The target is the ribosomal silencing factor RsfS from Gammaproteobacteria.

Target sequence: MTKLLTAAELKDLALASIEELKAQDITVLDVRGKASFTDFMIVASGTSDRHLKAMSNQIHIDAKAAGNPPLSTEGEDTRNWILVDLGDVIVHLMRPEVREMYEIEKLWRIGGNMRTSNHSA

Starting nanobody (VHH), numbered sequentially along the chain: QVQLVESGGGLVQAGGSLRLSCAVSGRTSRIITVGWFRQAPGKEREFVAGISLIDGTTYVADSAKGRFTISRDNAKNSVYLQMDSLKPEDTALYYCAASAVSLYNFRRSISNIDYWGQGTQVTVSS

Modelled complex:
């Protein structure tokens, strides 16, 4: 039986999937203690809509084979932004222009918009 | 930093319709999901409907499926909840909500919500 991956192992699996397809400008964010819904976020750029979709498909294939099929995917038809949710890892695959427009990695690098755990409520 | 202002609540008879609006302003580059929660007296706040700002995908809670529709108007930076075939059990304070999380996570826990509106009351008489 396939053993369940740790969050770190799942992160490495997702990284390997997109690195095999030559994802660009990969950023890995450790959001444990900053977000309650996941442990790691990966943000990466793609050179085309087909590149983004290919990376998303590779993550799906590899995560399913490891016993951790994606919980959800958003944006597969947008051509510019795909979000793959693996539970302990969330992967954002973006065209560079969309990545600059949205501040996802800046939000989570600085500590995120965490609900009151760090701000005496 | 993100401000949410609801409108459109009120008193309506069972079977009627209302349209709620949520005007979204401020630093919207940090949100990827907007939606609605509601809280009836003595009950916990519960998810009603949400829309992904990534791809426009929507999700409506089972209790409202087929009766409520969520939509957005990017030009007005507004999100709408069209409520049809209203029932007395829909009576609640309705909150607009926004978050930097996916629609999947948005609908699963109120702890995932970053911003809340002040709420607008919907009362459905029998």
């Amino acid at each position: 039986m396939t053993k369940l991956l740790t969050a770190a192992e799942l992160k490495d699996l997702a990284l390997a999937s997109i690195e095999e397809l030559k994802a660009q400008d990969i950023t890995v964010l450790d959001v444990r203690g900053k977000a309650s819904f996941t442990d790691f976020m990966i943000v990466a750029s793609g050179t085309s809509d087909r590149h983004l979709k290919a990376m998303s498909n590779q993550i799906h294939i590899d995560a399913k084979a490891a016993g951790n099929p994606p919980l959800s995917t958003e944006g597969e038809d947008t051509r510019n932004w795909i979000l793959v949710d693996l539970g302990d890892v969330i992967v954002h695959l973006m065209r560079p222009e969309v990545r600059e427009m949205y501040e996802i990695e800046k939000l989570w690098r600085i500590g995120g918009n965490m609900r009151t755990s760090n701000h005496s409520a | 930093q993100v401000q949410l202002v609801e409108s459109g609540g009120g008193l309506v008879q069972a079977g009627g319709s209302l349209r709620l609006s949520c005007a979204v302003s401020g630093r919207t580059s940090r949100i990827i999901t907007v939606g609605w929660f509601r809280q009836a007296p003595g009950k916990e706040r519960e998810f009603v409907a949400g829309i992904s700002l990534i791809d426009g995908t929507t999700y409506v809670a089972d209790s409202a499926k087929g009766r409520f529709t969520i939509s957005r108007d990017n030009a007005k930076n507004s999100v709408y909840l069209q409520m049809d075939s209203l029932k007395p059990e829909d009576t609640a304070l309705y909150y607009c909500a926004a978050s930097a999380v996916s629609l999947y996570n948005f609908r699963r826990s109120i702890s995932n919500i970053d911003y809340w509106g002040q709420g607008t009351q919907v009362t459905v008489s029998s």

All structures and binding effects described here are computed predictions, and none has been measured.

The first step is I54Y, and predicted binding is greatly reduced. In the starting design, I54 of the nanobody's CDR2 rests against W81 and L83, two hydrophobic strand residues of the target. With tyrosine there, the complex has no reliable pose, so there are no new contacts to read. A likely explanation is that a compact aliphatic side chain fits this spot, while a long, rigid ring with a polar tip does not. The starting design remains the parent sequence.

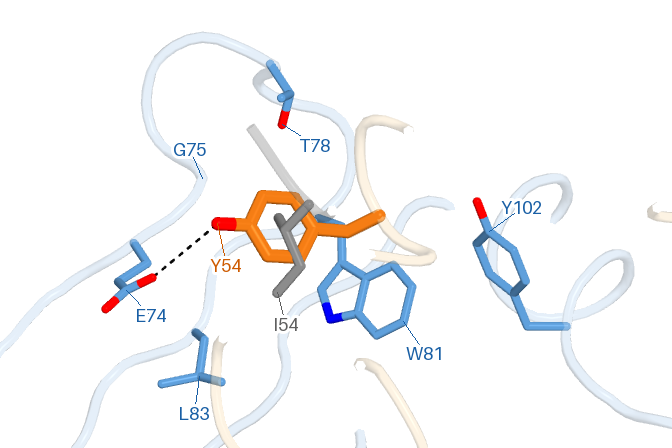
Close-up of I54Y near target E74, W81 and L83, with the old side chain in gray, the new one in orange and the target's residues in blue. Only one of the repeated predictions is pictured each time, with dashes for its possible hydrogen bonds; the description keeps to bonds found in a majority of the models.

The next step combines I54T in CDR2 with Y104F and N112T in CDR3, and ranks far worse. Originally, binder I54 covers target W81 and L83, binder Y104 lies on target L71 and S72, and binder N112 hydrogen-bonds to target S36 while leaning on F37. The variant docks somewhere else: T54 hydrogen-bonds to target E20, F104 sits against target D12, L13 and A16, and T112 meets target A65. A smaller, more polar residue at 54 could have loosened the original site, but with three mutations together the blame can't be assigned. None is kept.

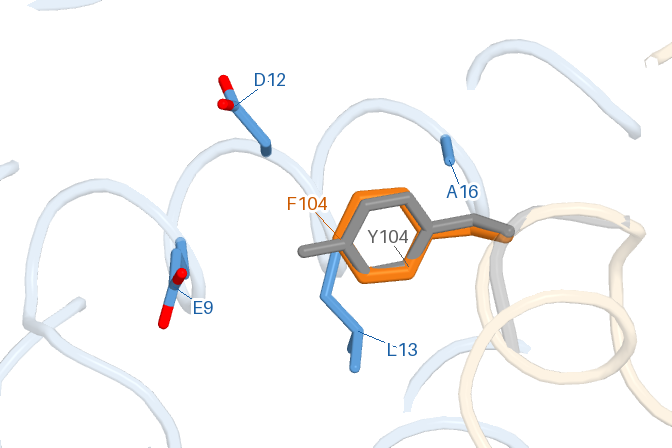
Y104F with target E9, D12, L13 and A16, the old binder overlaid on the new pose.

With D55P, predicted binding falls sharply. D55 in CDR2 looks awkward because it is close to the like charge of target E74, yet it also packs against E74 and G75 and hydrogen-bonds to the G75 backbone. Proline touches target T78 instead, and the pose shifts. Binder T57 takes over contacts with E74 and G75, and binder L53 reaches target Y102. However, binder S52 loses its hydrogen bond to E74, and the salt bridges from CDR1 residues R27 and R30 to target E103 disappear. The aspartate's role in positioning the loop seems to outweigh any repulsion, and proline may also strain the backbone. D55 stays.

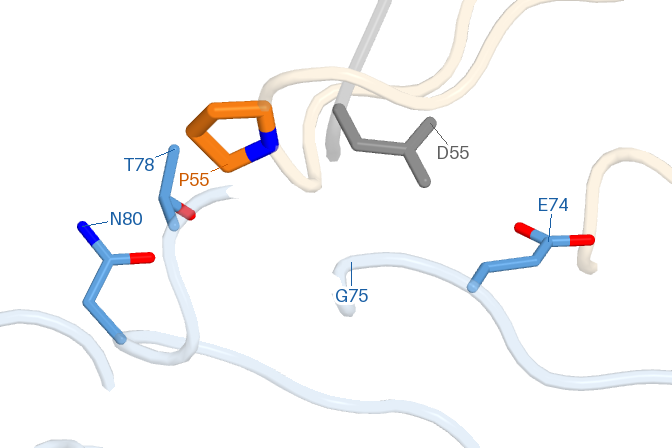
D55P beside target E74, G75, T78 and N80.

S52H, also in CDR2, ranks far below the parent sequence. The small serine hydrogen-bonds to the carboxylate of target E74, whereas the histidine variant has no dependable docked structure. Histidine can donate a hydrogen bond too, but its ring is much larger and holds the donor farther from the backbone. That suggests space is tight here, and the serine is retained.

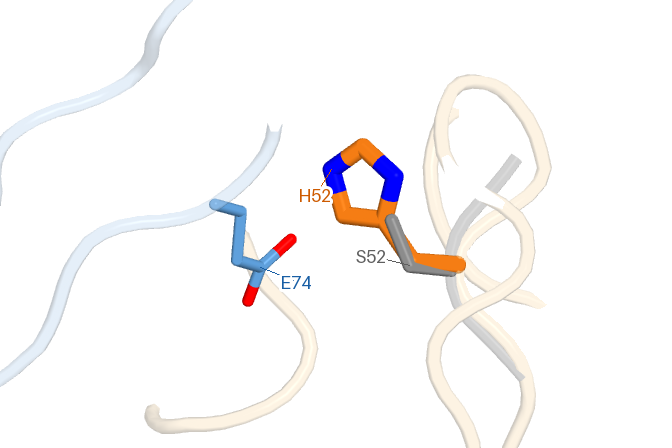
S52H and target E74, with the variant superposed on the earlier design's pose.

T57S and A100P come together in the next step, and predicted binding is improved. Position 57 in CDR2 makes no consistent target contact with either side chain. In CDR3, A100 only grazes L107 and W108 on a target helix, while P100 packs against both. Proline offers more nonpolar surface, sits well against aromatic rings and may stiffen the loop. Binder I32 also gains contact with target I104, although binder R27 now comes near the like charge of target K106. The proline is the more obvious explanation, but it isn't tested alone. Both mutations enter the parent sequence.

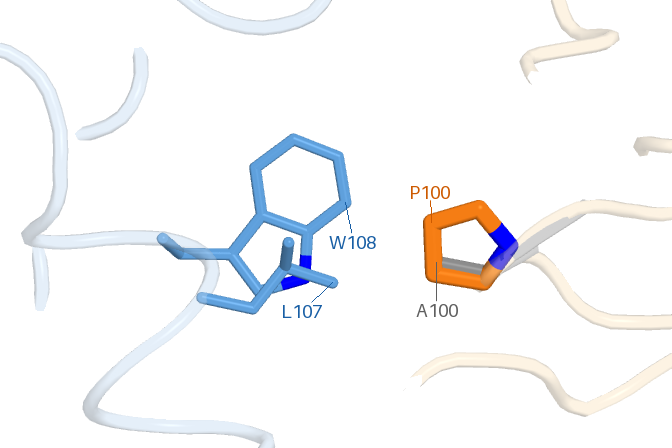
A100P next to target L107 and W108.

Combining R30A, V101G and N105T leaves predicted binding essentially unchanged. In the current parent, R30 of CDR1 only brushes target E103 and L107, and the alanine settles against target I104 and L107. In CDR3, glycine gives up most of V101's packing on target F37, while T105 preserves what N105 does, touching F37 and hydrogen-bonding to target D85. The pose shifts: binder P100 reaches F37, binder S102 hydrogen-bonds to D85, and binder I32 trades target I104 for H92. Binder R27 loses both its salt bridge to E103 and its proximity to K106. Gains and losses appear to cancel, and the parent sequence stays as it is.

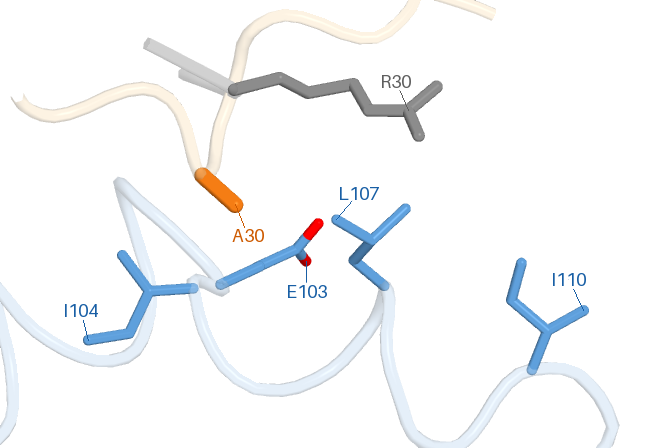
R30A among target E103, I104, L107 and I110.

R30A paired with N112T ranks worse. Binder A30 again packs on target L107, and binder R27 again moves away from target E103 and K106. In CDR3, T112 keeps the contact with target F37 but lacks the hydrogen bond that N112 makes to target S36. The small hydrophobic gain plausibly fails to pay for the lost polar interactions in this setting, so the pair is not adopted.

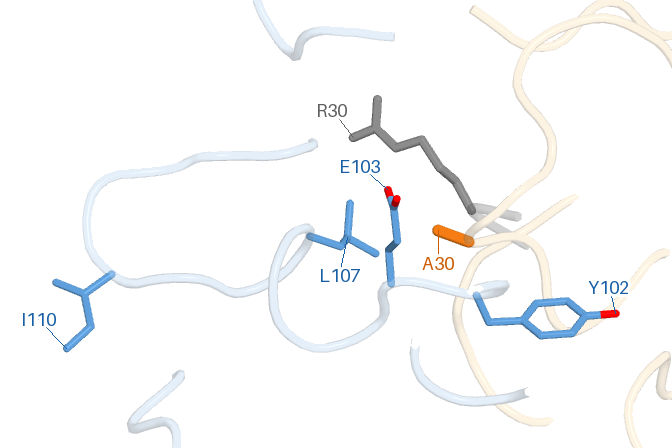
R30A with target Y102, E103, L107 and I110.

On its own, V101G reduces predicted binding. The binder's valine packs against the ring of target F37, and glycine, having no side chain, hardly reaches it. The only other change is that binder R27 is no longer close to target K106, which should do no harm. Here nothing replaces the lost packing, which probably explains the result, and the parent keeps V101.

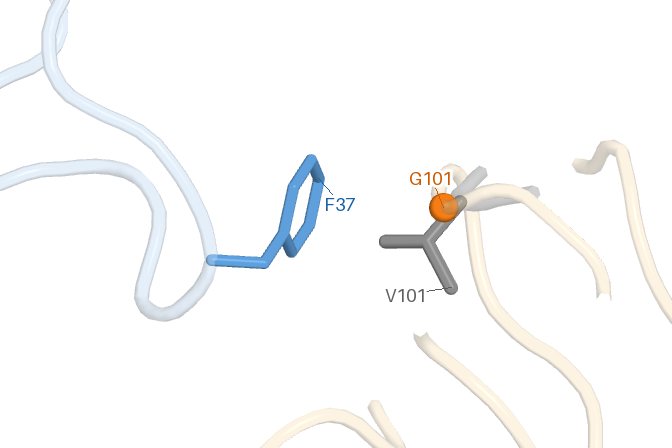
V101G facing target F37.

When V101G is joined by N112T, the design ranks far worse than the parent. Binder G101 loses most of the valine's contact with target F37, and binder T112 still touches F37 but drops the hydrogen bond to target S36. Binder R27 again leaves the vicinity of target K106. Two neighboring holds on the same target loop are weakened with no new contact to compensate, which may be why the penalty is large. Neither mutation is carried forward from this step.

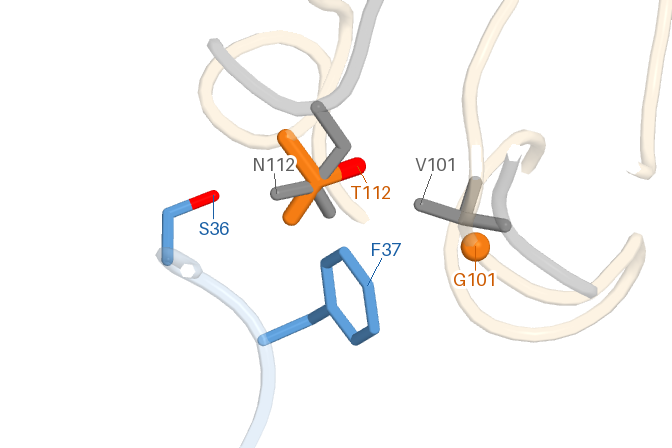
N112T and V101G at target S36 and F37.

The next step applies R30A, V101G and N112T together, and it ranks better. Binder A30 packs on target L107, and G101 again has little contact with target F37. This time, though, binder P100 moves onto F37, at the expense of its contact with L107. Binder S102 packs against target D85 and hydrogen-bonds to it. In place of the asparagine's hydrogen bond, binder T112 bonds to target S36 through the backbone and packs on both S36 and F37. Binder R27 gives up its E103 salt bridge and its closeness to K106 on the target.

The earlier subsets ranked worse, so the benefit appears to belong to the combination. Both variants containing R30A and V101G show the P100–F37 and S102–D85 contacts. One reading is that trimming both side chains lets CDR3 seat differently, in a position that suits threonine at 112. All three mutations join the parent sequence.

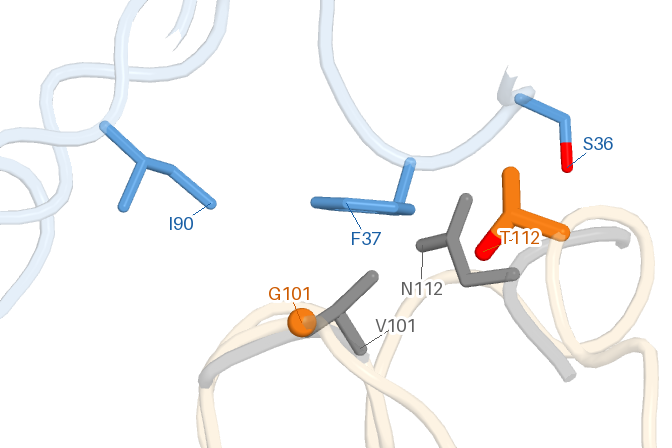
N112T and V101G with target S36, F37 and I90, the old binder overlaid on the new pose.

N105T on this new parent makes no appreciable difference to predicted binding. N105 of CDR3 now only skims target F37 and D85. Threonine's hydroxyl forms a hydrogen bond to D85, but binder D55 loses its packing against target E74. Either small polar residue seems acceptable here, and an added hydrogen bond is not automatically a net gain. N105 remains.

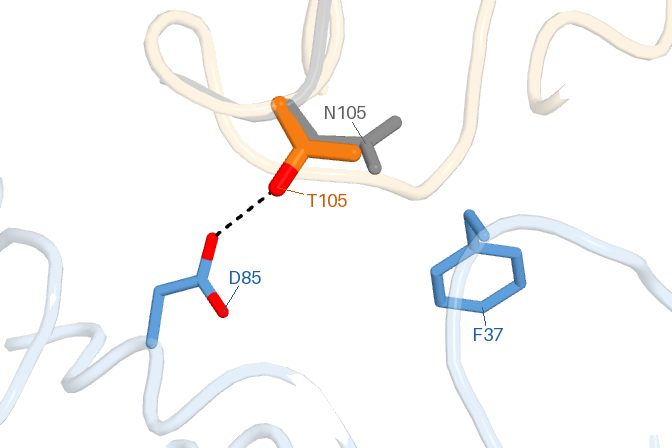
N105T near target F37 and D85.

Putting valines at two adjacent CDR3 positions, P100V and G101V, strongly reduces predicted binding. Binder P100 had been packing on target F37 and W108. V100 contacts target L107 and W108 instead, and V101 regains F37. Binder S102 slips from target D85 to L83, binder N105 takes up the hydrogen bond to D85, and binder T112 stops packing on target S36. The loop thus returns to something like its earlier arrangement, now without the proline. The proline–glycine pair probably supports a backbone shape that two β-branched residues disfavor, though the mutations aren't separated. The pair is left in place.

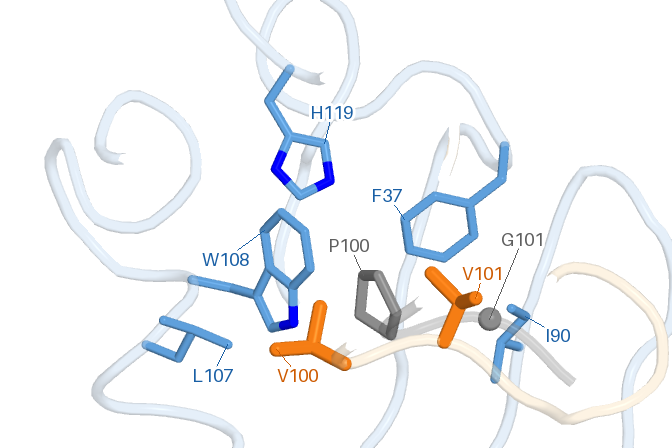
P100V and G101V with target F37, I90, L107 and W108.

A30L, I32F and S102K together rank far worse. In the parent, CDR1 residues A30 and I32 touch target L107 and L83 respectively, and S102 of CDR3 hydrogen-bonds to target D85. No trustworthy pose emerges for the variant. Lysine might seem a natural partner for an aspartate, but all three replacements add bulk where the surfaces already meet. Crowding is a reasonable guess, without pointing to any one mutation, and all are dropped.

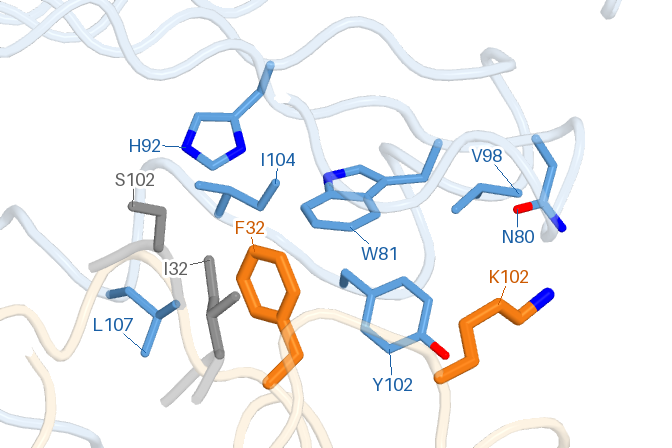
I32F and S102K, with target residues including W81, H92, Y102, I104 and L107.

I31A improves predicted binding. Neither isoleucine nor alanine at this CDR1 position has a stable contact with the target, so the effect looks indirect. The gains are nearby: binder T28 packs on target Y102, binder S29 on target I104, and framework residue Q1 on target L107. Removing the bulky side chain may let CDR1 lie closer along the target helix. A31 becomes part of the parent sequence.

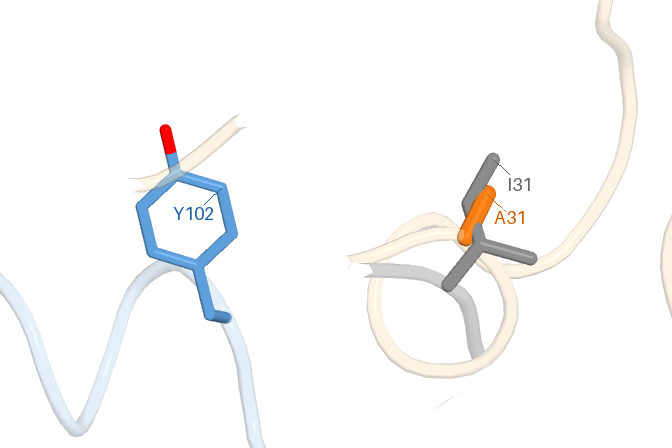
I31A with target Y102.

After R27H, the design ranks about level with its parent. By now R27 of CDR1 packs on target L107 rather than pairing with E103, and histidine makes only a glancing contact with that leucine. Neither the positive charge nor this bit of packing seems to matter much. The arginine is kept.

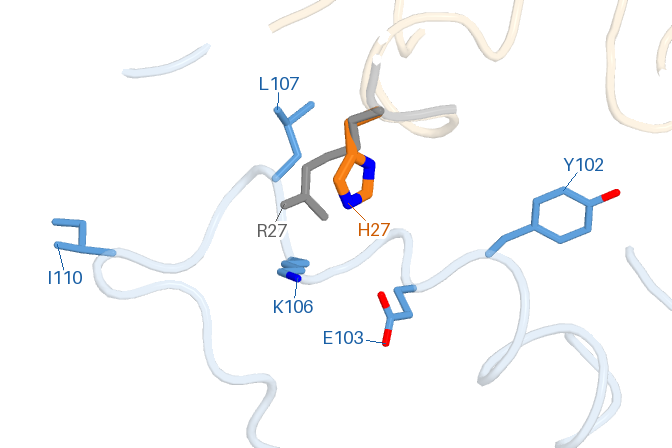
R27H alongside target Y102, E103, K106, L107 and I110.

D55Y with S111K gives a large drop in predicted binding. Binder D55 has been packing on target E74 and G75 and hydrogen-bonding to the G75 backbone, while S111 in CDR3 scarcely touches target S36. The variant cannot be placed on the target with any confidence. Losing the aspartate's hold would fit the D55P result, but the lysine could contribute as well. The parent sequence is unchanged.

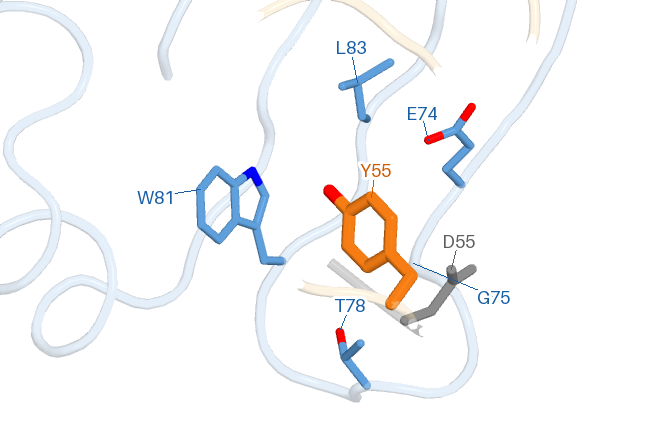
D55Y near target E74, G75, T78, W81 and L83.

The best design overall carries R30A, I31A, T57S, A100P, V101G and N112T. It ranks far better than the start, and its interface is predicted with confidence.

Final sequence: QVQLVESGGGLVQAGGSLRLSCAVSGRTSAAITVGWFRQAPGKEREFVAGISLIDGSTYVADSAKGRFTISRDNAKNSVYLQMDSLKPEDTALYYCAASPGSLYNFRRSISTIDYWGQGTQVTVSS

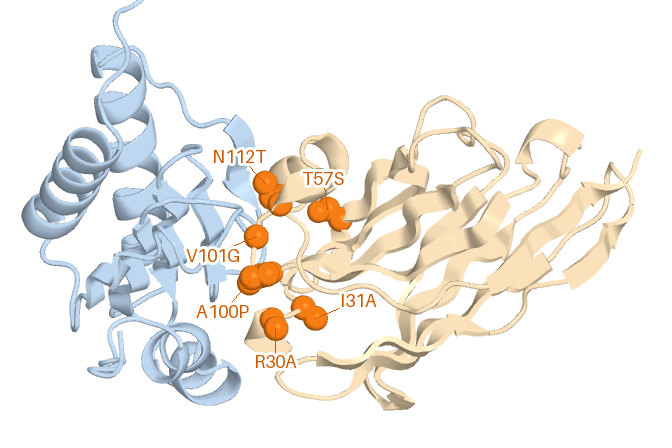
The whole final complex, with the target in pale blue, the binder in pale orange and the side chains that differ from the start as orange spheres.

Against RsfS, the predictions favor compact side chains covering its hydrophobic surfaces, with short polar residues at its acidic sites. Binder I32, L53 and I54 supply aliphatic packing around target W81 and L83. Target E74 and G75 are held by a small hydroxyl at binder 52, aspartate at 55 and the backbone of L103, with binder Y104 lying on target L71 and S72.

In CDR3, the favored arrangement has proline at 100 against target F37, L107 and W108, followed by glycine, with serine at 102 bonding to target D85 and threonine at 112 on target S36 and F37. G101 and T112 help only when combined with each other and A30. In CDR1, alanines at 30 and 31 go with closer packing along the target helix at Y102, I104 and L107, and the salt bridges to target E103 appear dispensable. Positions 27 and 105 tolerate the substitutions tried.

The predictions argue against bulky rings at binder 52 and 54, replacing D55 just to remove its like charge, swapping the proline–glycine pair for valines, and enlarging several closely packed residues at once.